The target is a LysR family transcriptional regulator from Streptomyces, possibly just one domain of it.

Target sequence: MELRSLRHFSALAETLNFRVAAEHLHLTQPALTRSIAALERELGVQLFDRDKRHVALTADGAELLERAGEVLADAERLPPPPRG

Starting nanobody (VHH), numbered sequentially along the chain: QVQLQESGGGLVQAGGSLRLSCAASERTDDIDAMGWFRQGPGKEREFAAAIYLRDGDTYYADSVKGRFTISRDNDKNTVYLQMNSLKPDDTAVYYCAAYLMATEDSLYSPENVAYWGQGTQVTVSS

Structure prediction before any mutation:
């Protein structure tokens, strides 16, 4: 699981709107949807409820959001990785 | 990753019919909708039809309503586009589309498609 996937997840979880989250992340909507789907598959749980009218967080998604907030805050305090 | 395999394209006379198929390479619960876009010569890719896999609701462009019917199989991995009363203007490459986590109003725009097929040519001769 990569920090990027957690950033994508957190942006969608906070906005509950694919267009808005994708704009904040400077991604296309399909790139965001692929990232979220891959994360759900890796974790073996659904993080968002699939309603054709609304995007909503599942109970598993709400739990991940709390944990992800701590991990991402700690990662932002690290220096950037050296260029390769 | 999901790969989409299209089949059923070809050459047909005006007034004829074709049935396109699209199968997803794996069953995934992440795909909310599947559909078809088409791109005619010198034109932009445009929406033709979509089906929401959970409830079977269907959506059509005005230009194909009443002539095209989208449907799905029981396992929801395969969708079909029955194209009747074909016209020369229906000549296009038809692309299967799959949507992840889609809302109804996001189905009409190609920028919301998560996976594309390679396309199948439909040519309608007069």

All structures and binding effects described here were predicted from computer models, and none was measured.

## Variant 1: N112→F

The N112→F variant was built from the starting design and was predicted to be the stronger binder. In the binder's CDR3, N112 had only grazed the target's Q29 and P30. Phenylalanine instead packed against the target's F18, Q29 and T33, on the helical part of the site. The ring probably helped by covering nonpolar surface that the small, polar asparagine had left open. This variant became the current lead.

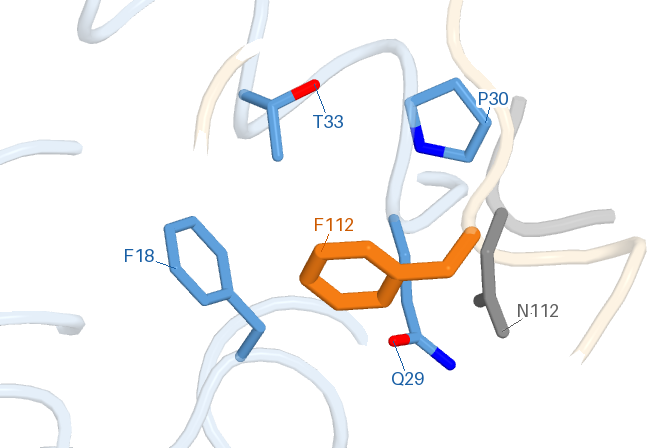
N112→F is shown with the old side chain in gray, the new one in orange and the target's F18, Q29, P30 and T33 in blue. The close-ups each come from a single predicted structure, whose polar contacts are dashed; the discussion ignores those that don't recur across predictions.

## Variant 2: Y59→R

With Y59→R in CDR2, the binder fell far short of the current lead in the predictions. Y59 had made only glancing contact with the target's loop residue K52, and the mutant could not be placed reliably on the target. A positive charge beside that lysine may have been repulsive, though the loss of the tyrosine itself could also have mattered. The mutation was dropped.

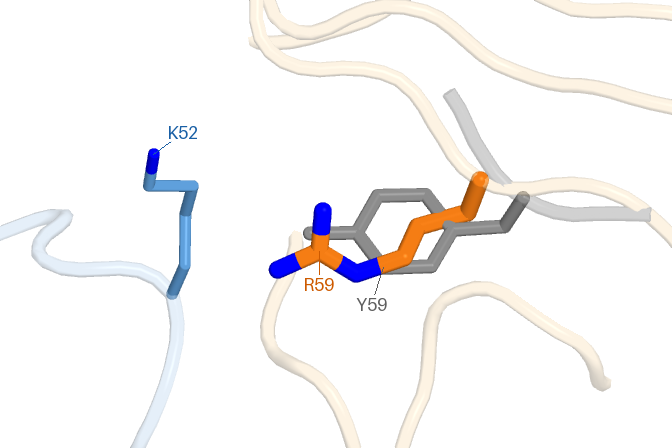
Y59→R is shown with the target's K52.

## Variant 3: Y59→F and L100→S

The variant combining Y59→F and L100→S was expected to bind much more weakly than the current lead. Binder Y59 had lain at the fringe of the target's K52, while L100 in CDR3 had rested on the target's T33 and R34. No dependable model of the complex emerged. Serine offers little of leucine's packing surface and phenylalanine lacks tyrosine's hydroxyl, so either could have been responsible. Neither was kept.

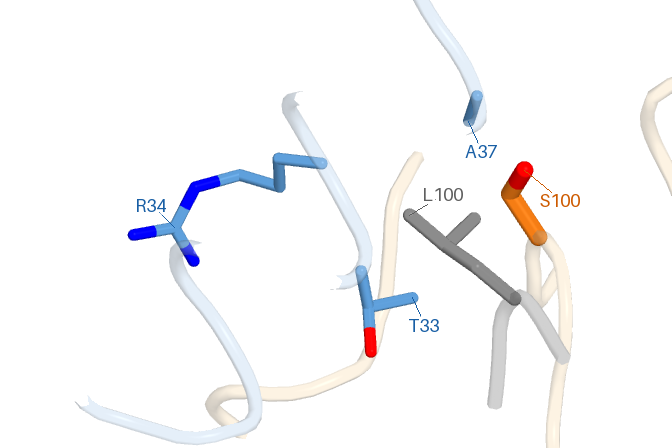
L100→S is shown with the target's T33, R34 and A37.

## Variant 4: R54→D

R54→D appeared to reduce predicted affinity sharply. The binder's R54, in CDR2, had packed against the target's R50, and the aspartate variant had no well-defined binding mode. An acid might seem the natural partner for a target arginine, but arginines can stack through their flat guanidinium groups despite their like charges. The short aspartate may have lost a contact of that kind. R54 was retained.

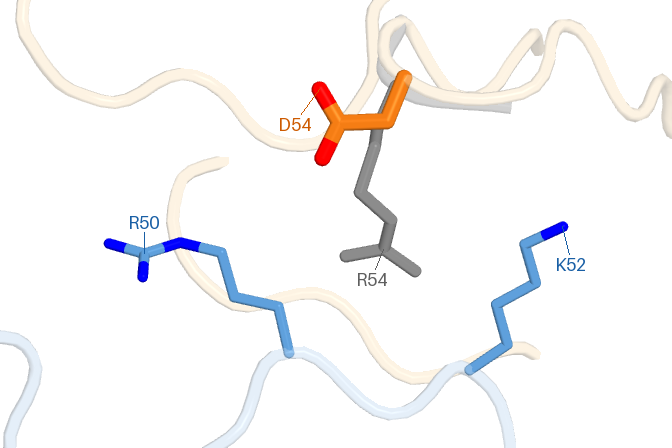
R54→D is shown with the target's R50 and K52.

## Variant 5: R54→K

The R54→K variant was modelled as a weaker binder than the current lead. Its placement was also uncertain, so it was unclear whether lysine could take over the packing on the target's R50. Keeping a long, positive side chain cost less than introducing aspartate, but it was not enough, which suggested that arginine's shape or hydrogen bonding mattered too. The lead was unchanged.

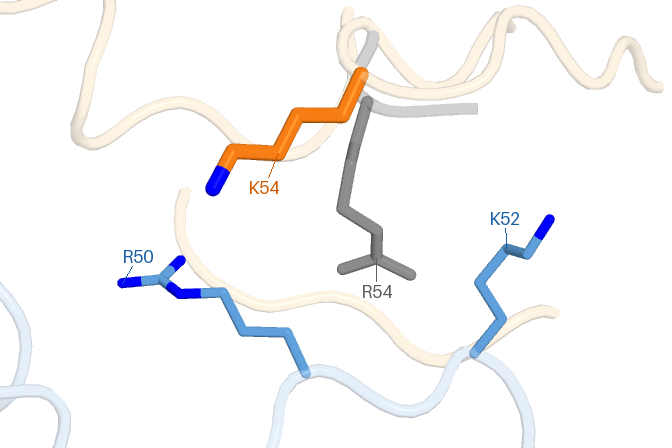
R54→K is shown with the target's R50 and K52.

## Variant 6: D55→E

The binder carrying D55→E underperformed the current lead by a wide predicted margin. D55 in CDR2 had formed a salt bridge with the target's K52, whereas the glutamate variant gave no trustworthy bound structure. Since the charge was preserved, the position probably depended on aspartate's exact reach or on its effect on the loop's shape. The mutation was discarded.

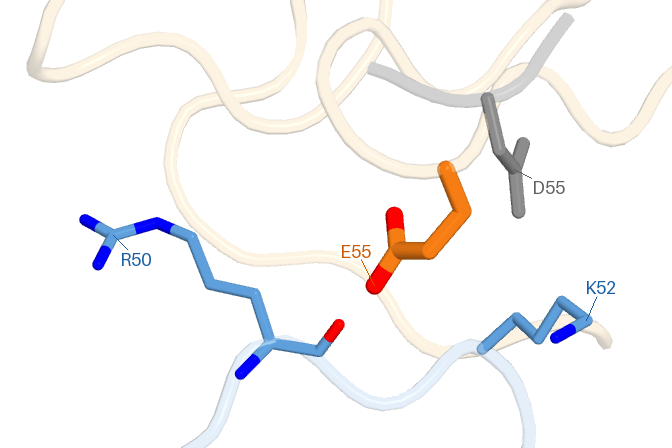
D55→E is shown with the target's R50 and K52.

## Variant 7: Y52→H and D55→G

Together, Y52→H and D55→G were expected to give far weaker binding than the current lead. Both original CDR2 residues had engaged the target's K52, Y52 by packing and D55 through its salt bridge. The double mutant could not be positioned with confidence. Shrinking the ring and removing the acid plausibly loosened the hold on that lysine, but the two effects could not be separated. Both mutations were set aside.

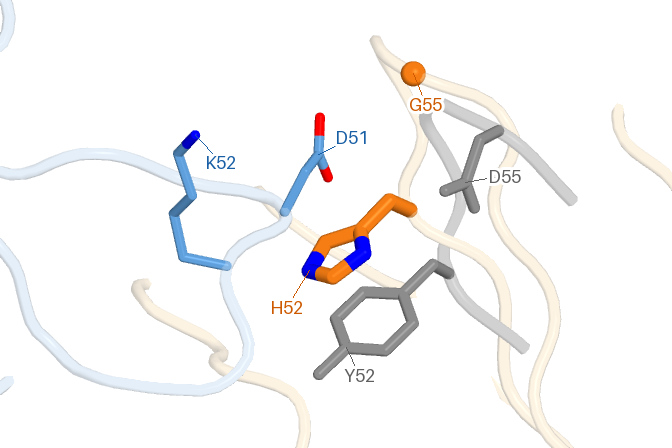
Y52→H and D55→G are shown with the target's D51 and K52.

## Variant 8: M101→Y

M101→Y in CDR3 seemed to enhance affinity in the models. Methionine had packed against the target's F18, I36 and R50. Tyrosine kept those partners, extended the packing to the target's T33, A37 and E40, and hydrogen-bonded to E40 and the backbone of A37. The neighbouring binder residue L100 also gained a backbone hydrogen bond to the target's R50.

This patch appeared to suit a side chain that could cover nonpolar surface with a ring and meet polar groups with a hydroxyl. The variant, carrying both F112 and Y101, became the current lead.

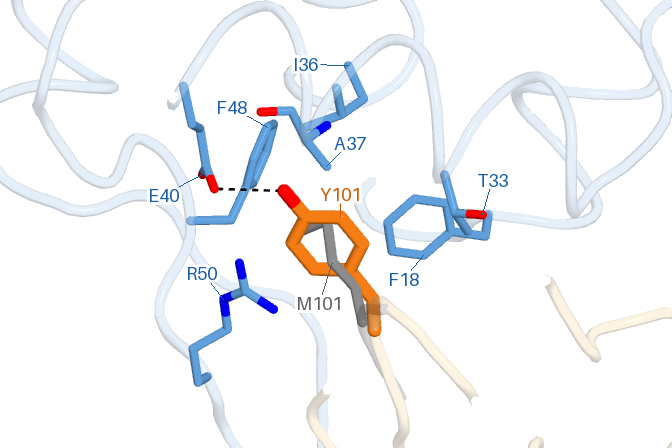
M101→Y is shown with the target's F18, T33, I36, A37, E40, F48 and R50.

## Variant 9: R27→Q

The R27→Q variant was predicted to be neither stronger nor weaker than the current lead. In CDR1, R27 had sat close to the like charge of the target's R41, while glutamine made no persistent contact with the target. Any repulsion was apparently mild, or its relief was offset by the lost contact. The lead kept R27.

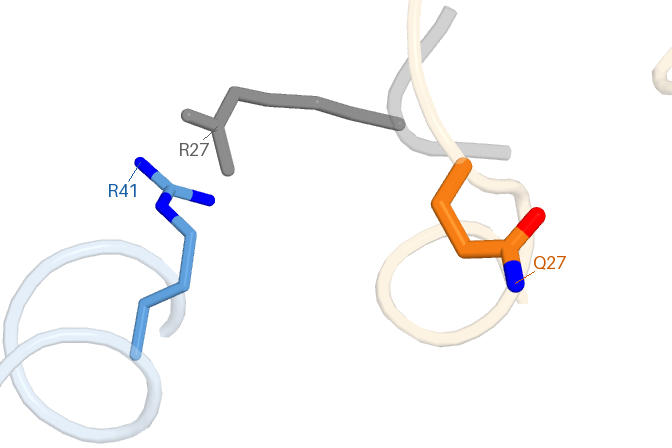
R27→Q is shown with the target's R41.

## Variant 10: D32→E

With D32→E in CDR1, the binder did worse than the current lead in the predictions. Aspartate had formed a salt bridge with the target's R50, but glutamate merely packed against it. Binder Y101 gained a hydrogen bond to that arginine while losing the one to the target's A37 backbone. Binder L100 also lost its backbone hydrogen bond to R50, and F112 came away from the target's T33. The longer acid seemed to disturb an arrangement shared with CDR3, and it was not adopted.

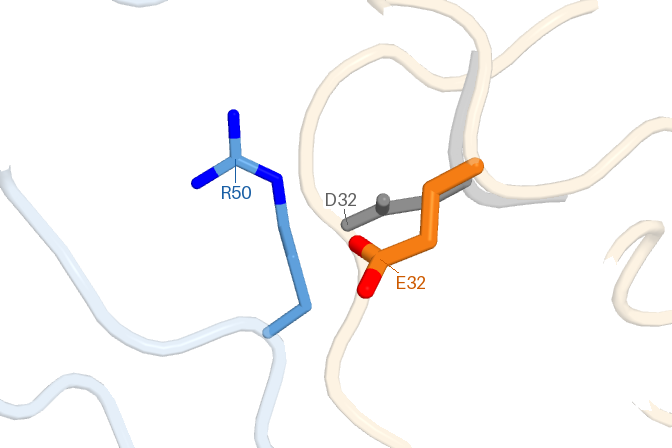
D32→E is shown with the target's R50.

## Variant 11: D30→E

The D30→E variant was expected to bind more strongly than the current lead. This CDR1 aspartate had formed a salt bridge with the target's R41 and used its backbone to hydrogen-bond to the target's R50. Glutamate preserved both interactions and added packing against R41. The extra methylene, unfavorable at binder position 32, probably let this side chain lie along the arginine while still pairing with its charge. The variant became the current lead.

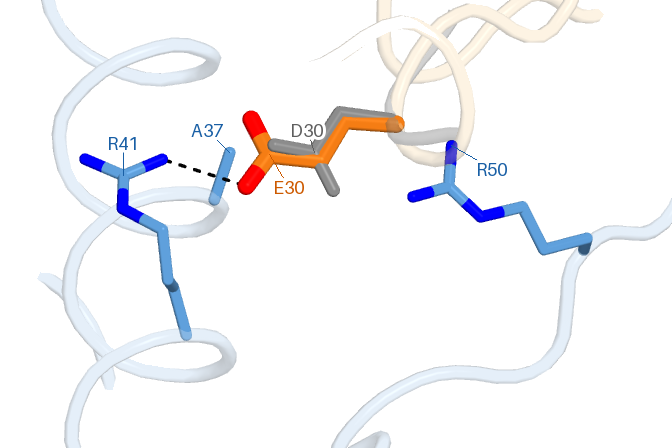
D30→E is shown with the target's A37, R41 and R50.

## Variant 12: D57→S

D57→S in CDR2 appeared to diminish predicted affinity greatly. The salt bridge from D57 to the target's K52 gave way to a hydrogen bond from serine. In CDR1, the binder also lost the E30 backbone hydrogen bond and the D32 salt bridge to the target's R50. A neutral partner thus seemed inadequate for the lysine, and the change may have shifted the binder's seating along the target loop. D57 stayed.

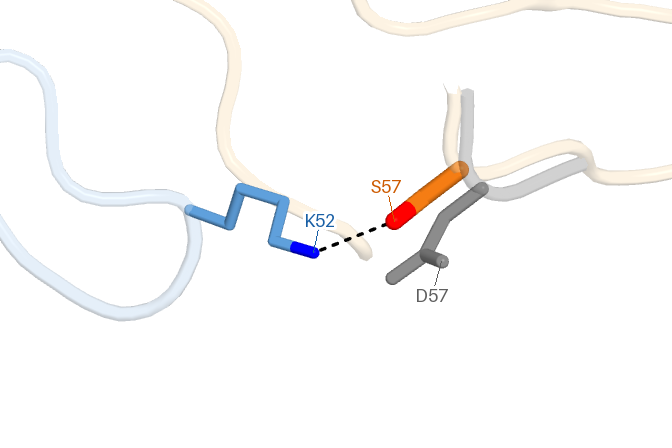
D57→S is shown with the target's K52.

## Variant 13: F112→W

The F112→W variant was computed to be a much weaker binder than the current lead. Tryptophan still packed on the target's F18 and Q29 and added a hydrogen bond to Q29, but it lost phenylalanine's contact with T33. Binder Y101 meanwhile lost its hydrogen bond to the target's A37 backbone and its packing on E40. The larger ring probably displaced CDR3, costing more than the new hydrogen bond returned. F112 was kept.

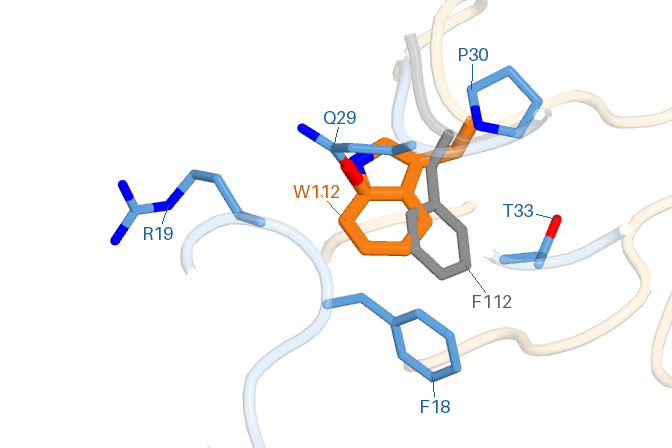
F112→W is shown with the target's F18, R19, Q29, P30 and T33.

## Variant 14: Y99→N and E111→D

With Y99→N and E111→D, both in CDR3, the binder outperformed the current lead in the predictions. Binder position 99 had no lasting target contact before or after, and position 111 only brushed the target's Q29 and P30 with either acid. The contacts did not explain the gain. An effect on loop conformation was possible, but neither mutation could be credited alone. Both were carried into the new lead.

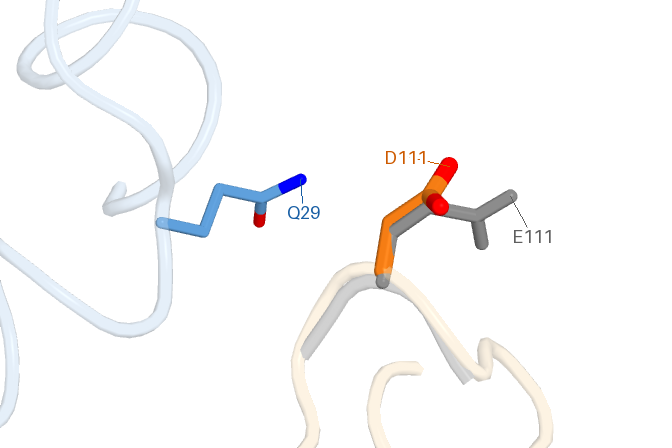
E111→D is shown with the target's Q29.

## Variant 15: D55→Y

The D55→Y variant was expected to show far weaker binding than the current lead. Tyrosine packed against the target's K52 in place of the salt bridge, and the binder's T103 lost its own contact with that lysine. Taken with the glutamate result, this suggested that the position needed both a negative charge and a short side chain. The mutation was dropped.

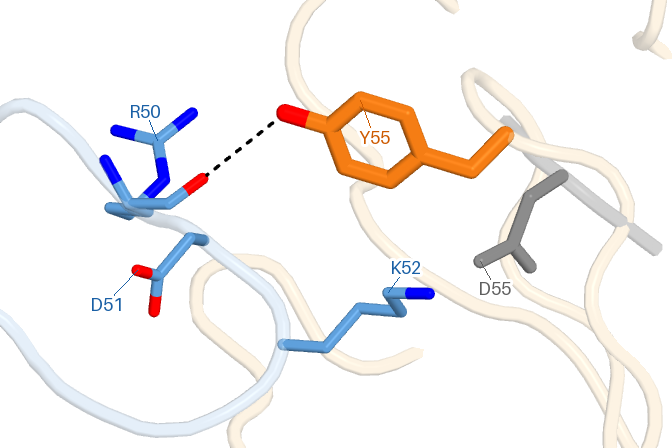
D55→Y is shown with the target's R50, D51 and K52.

## Variant 16: D32→E and Y52→N

Pairing D32→E with Y52→N seemed to weaken predicted affinity severely. Binder D32 had packed against and formed a salt bridge with the target's R50, while binder Y52 had packed on the target's K52 and hydrogen-bonded to its backbone. The variant had no reliable bound arrangement. D32→E alone had caused a smaller setback in an earlier lead, so losing the tyrosine may have added to the cost, although this was not isolated. Neither mutation was retained.

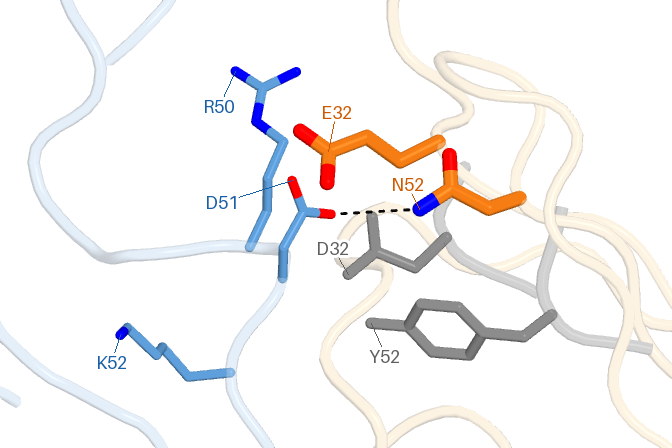
D32→E and Y52→N are shown with the target's R50, D51 and K52.

## Variant 17: L100→I

The L100→I variant was predicted to bind about as well as the current lead. Leucine had rested on the target's T33 and R34, whereas isoleucine packed on A37, further along the helix. Binder E30 also picked up packing against the target's R41. The two similarly sized hydrophobic residues apparently traded contacts of comparable value, and the lead kept L100.

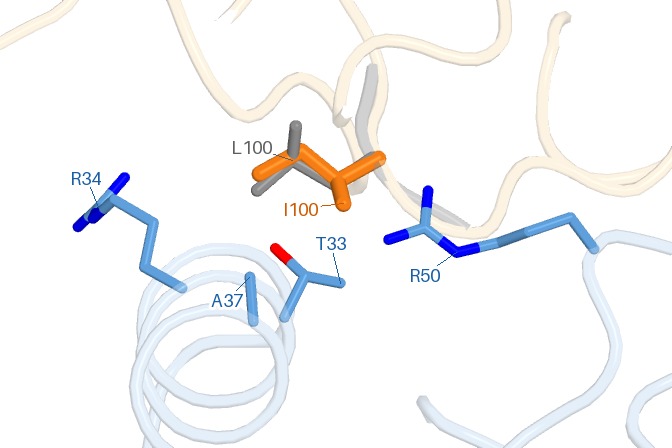
L100→I is shown with the target's T33, R34, A37 and R50.

## The final design and what the target favored

The best design overall was variant 14, carrying D30→E, Y99→N, M101→Y, E111→D and N112→F. It was predicted to bind far better than the starting nanobody, with moderate confidence in its modelled interface.

Final sequence: QVQLQESGGGLVQAGGSLRLSCAASERTDEIDAMGWFRQGPGKEREFAAAIYLRDGDTYYADSVKGRFTISRDNDKNTVYLQMNSLKPDDTAVYYCAANLYATEDSLYSPDFVAYWGQGTQVTVSS

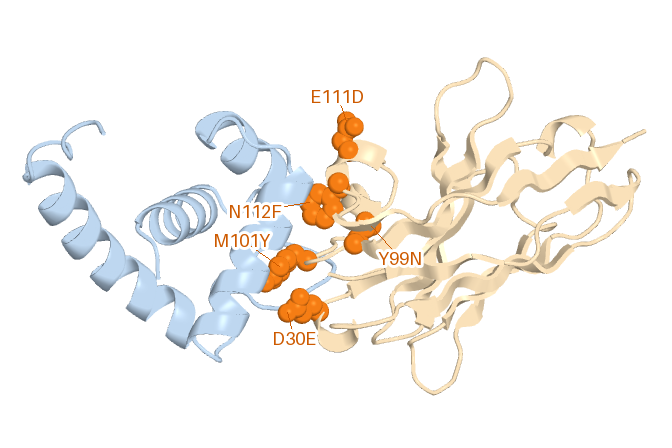
The final complex is shown with the target in pale blue, the binder in pale orange and the side chains that differ from the start as orange spheres.

On the target's helical surface, the predictions favored well-fitted CDR3 aromatics. Binder Y101 covered the target's F18, T33, I36 and A37 and hydrogen-bonded to E40, while binder F112 packed on the target's F18, Q29 and T33. Leucine and isoleucine served about equally at binder position 100. The binder's A114 backbone and Y115 met the target's R34, but were never varied.

At the target's basic residues, the predictions favored acids of the proper length: glutamate at binder position 30 for R41, aspartate at 32 for R50, and aspartates at 55 and 57 for K52. Around these, the binder's R54 packed on the target's R50, and its Y52, T103 and E104 surrounded the target's K52. Y52 was only ever replaced alongside another mutation, and T103 and E104 went untested.

The predictions argued against tryptophan at binder position 112, a longer acid at 32 or 55, and the loss of charge at 55 or 57. Every variant that altered CDR2 fared worse, including those at R54 and Y59, so the models favored leaving that loop intact and refining the fit of CDR1 and CDR3.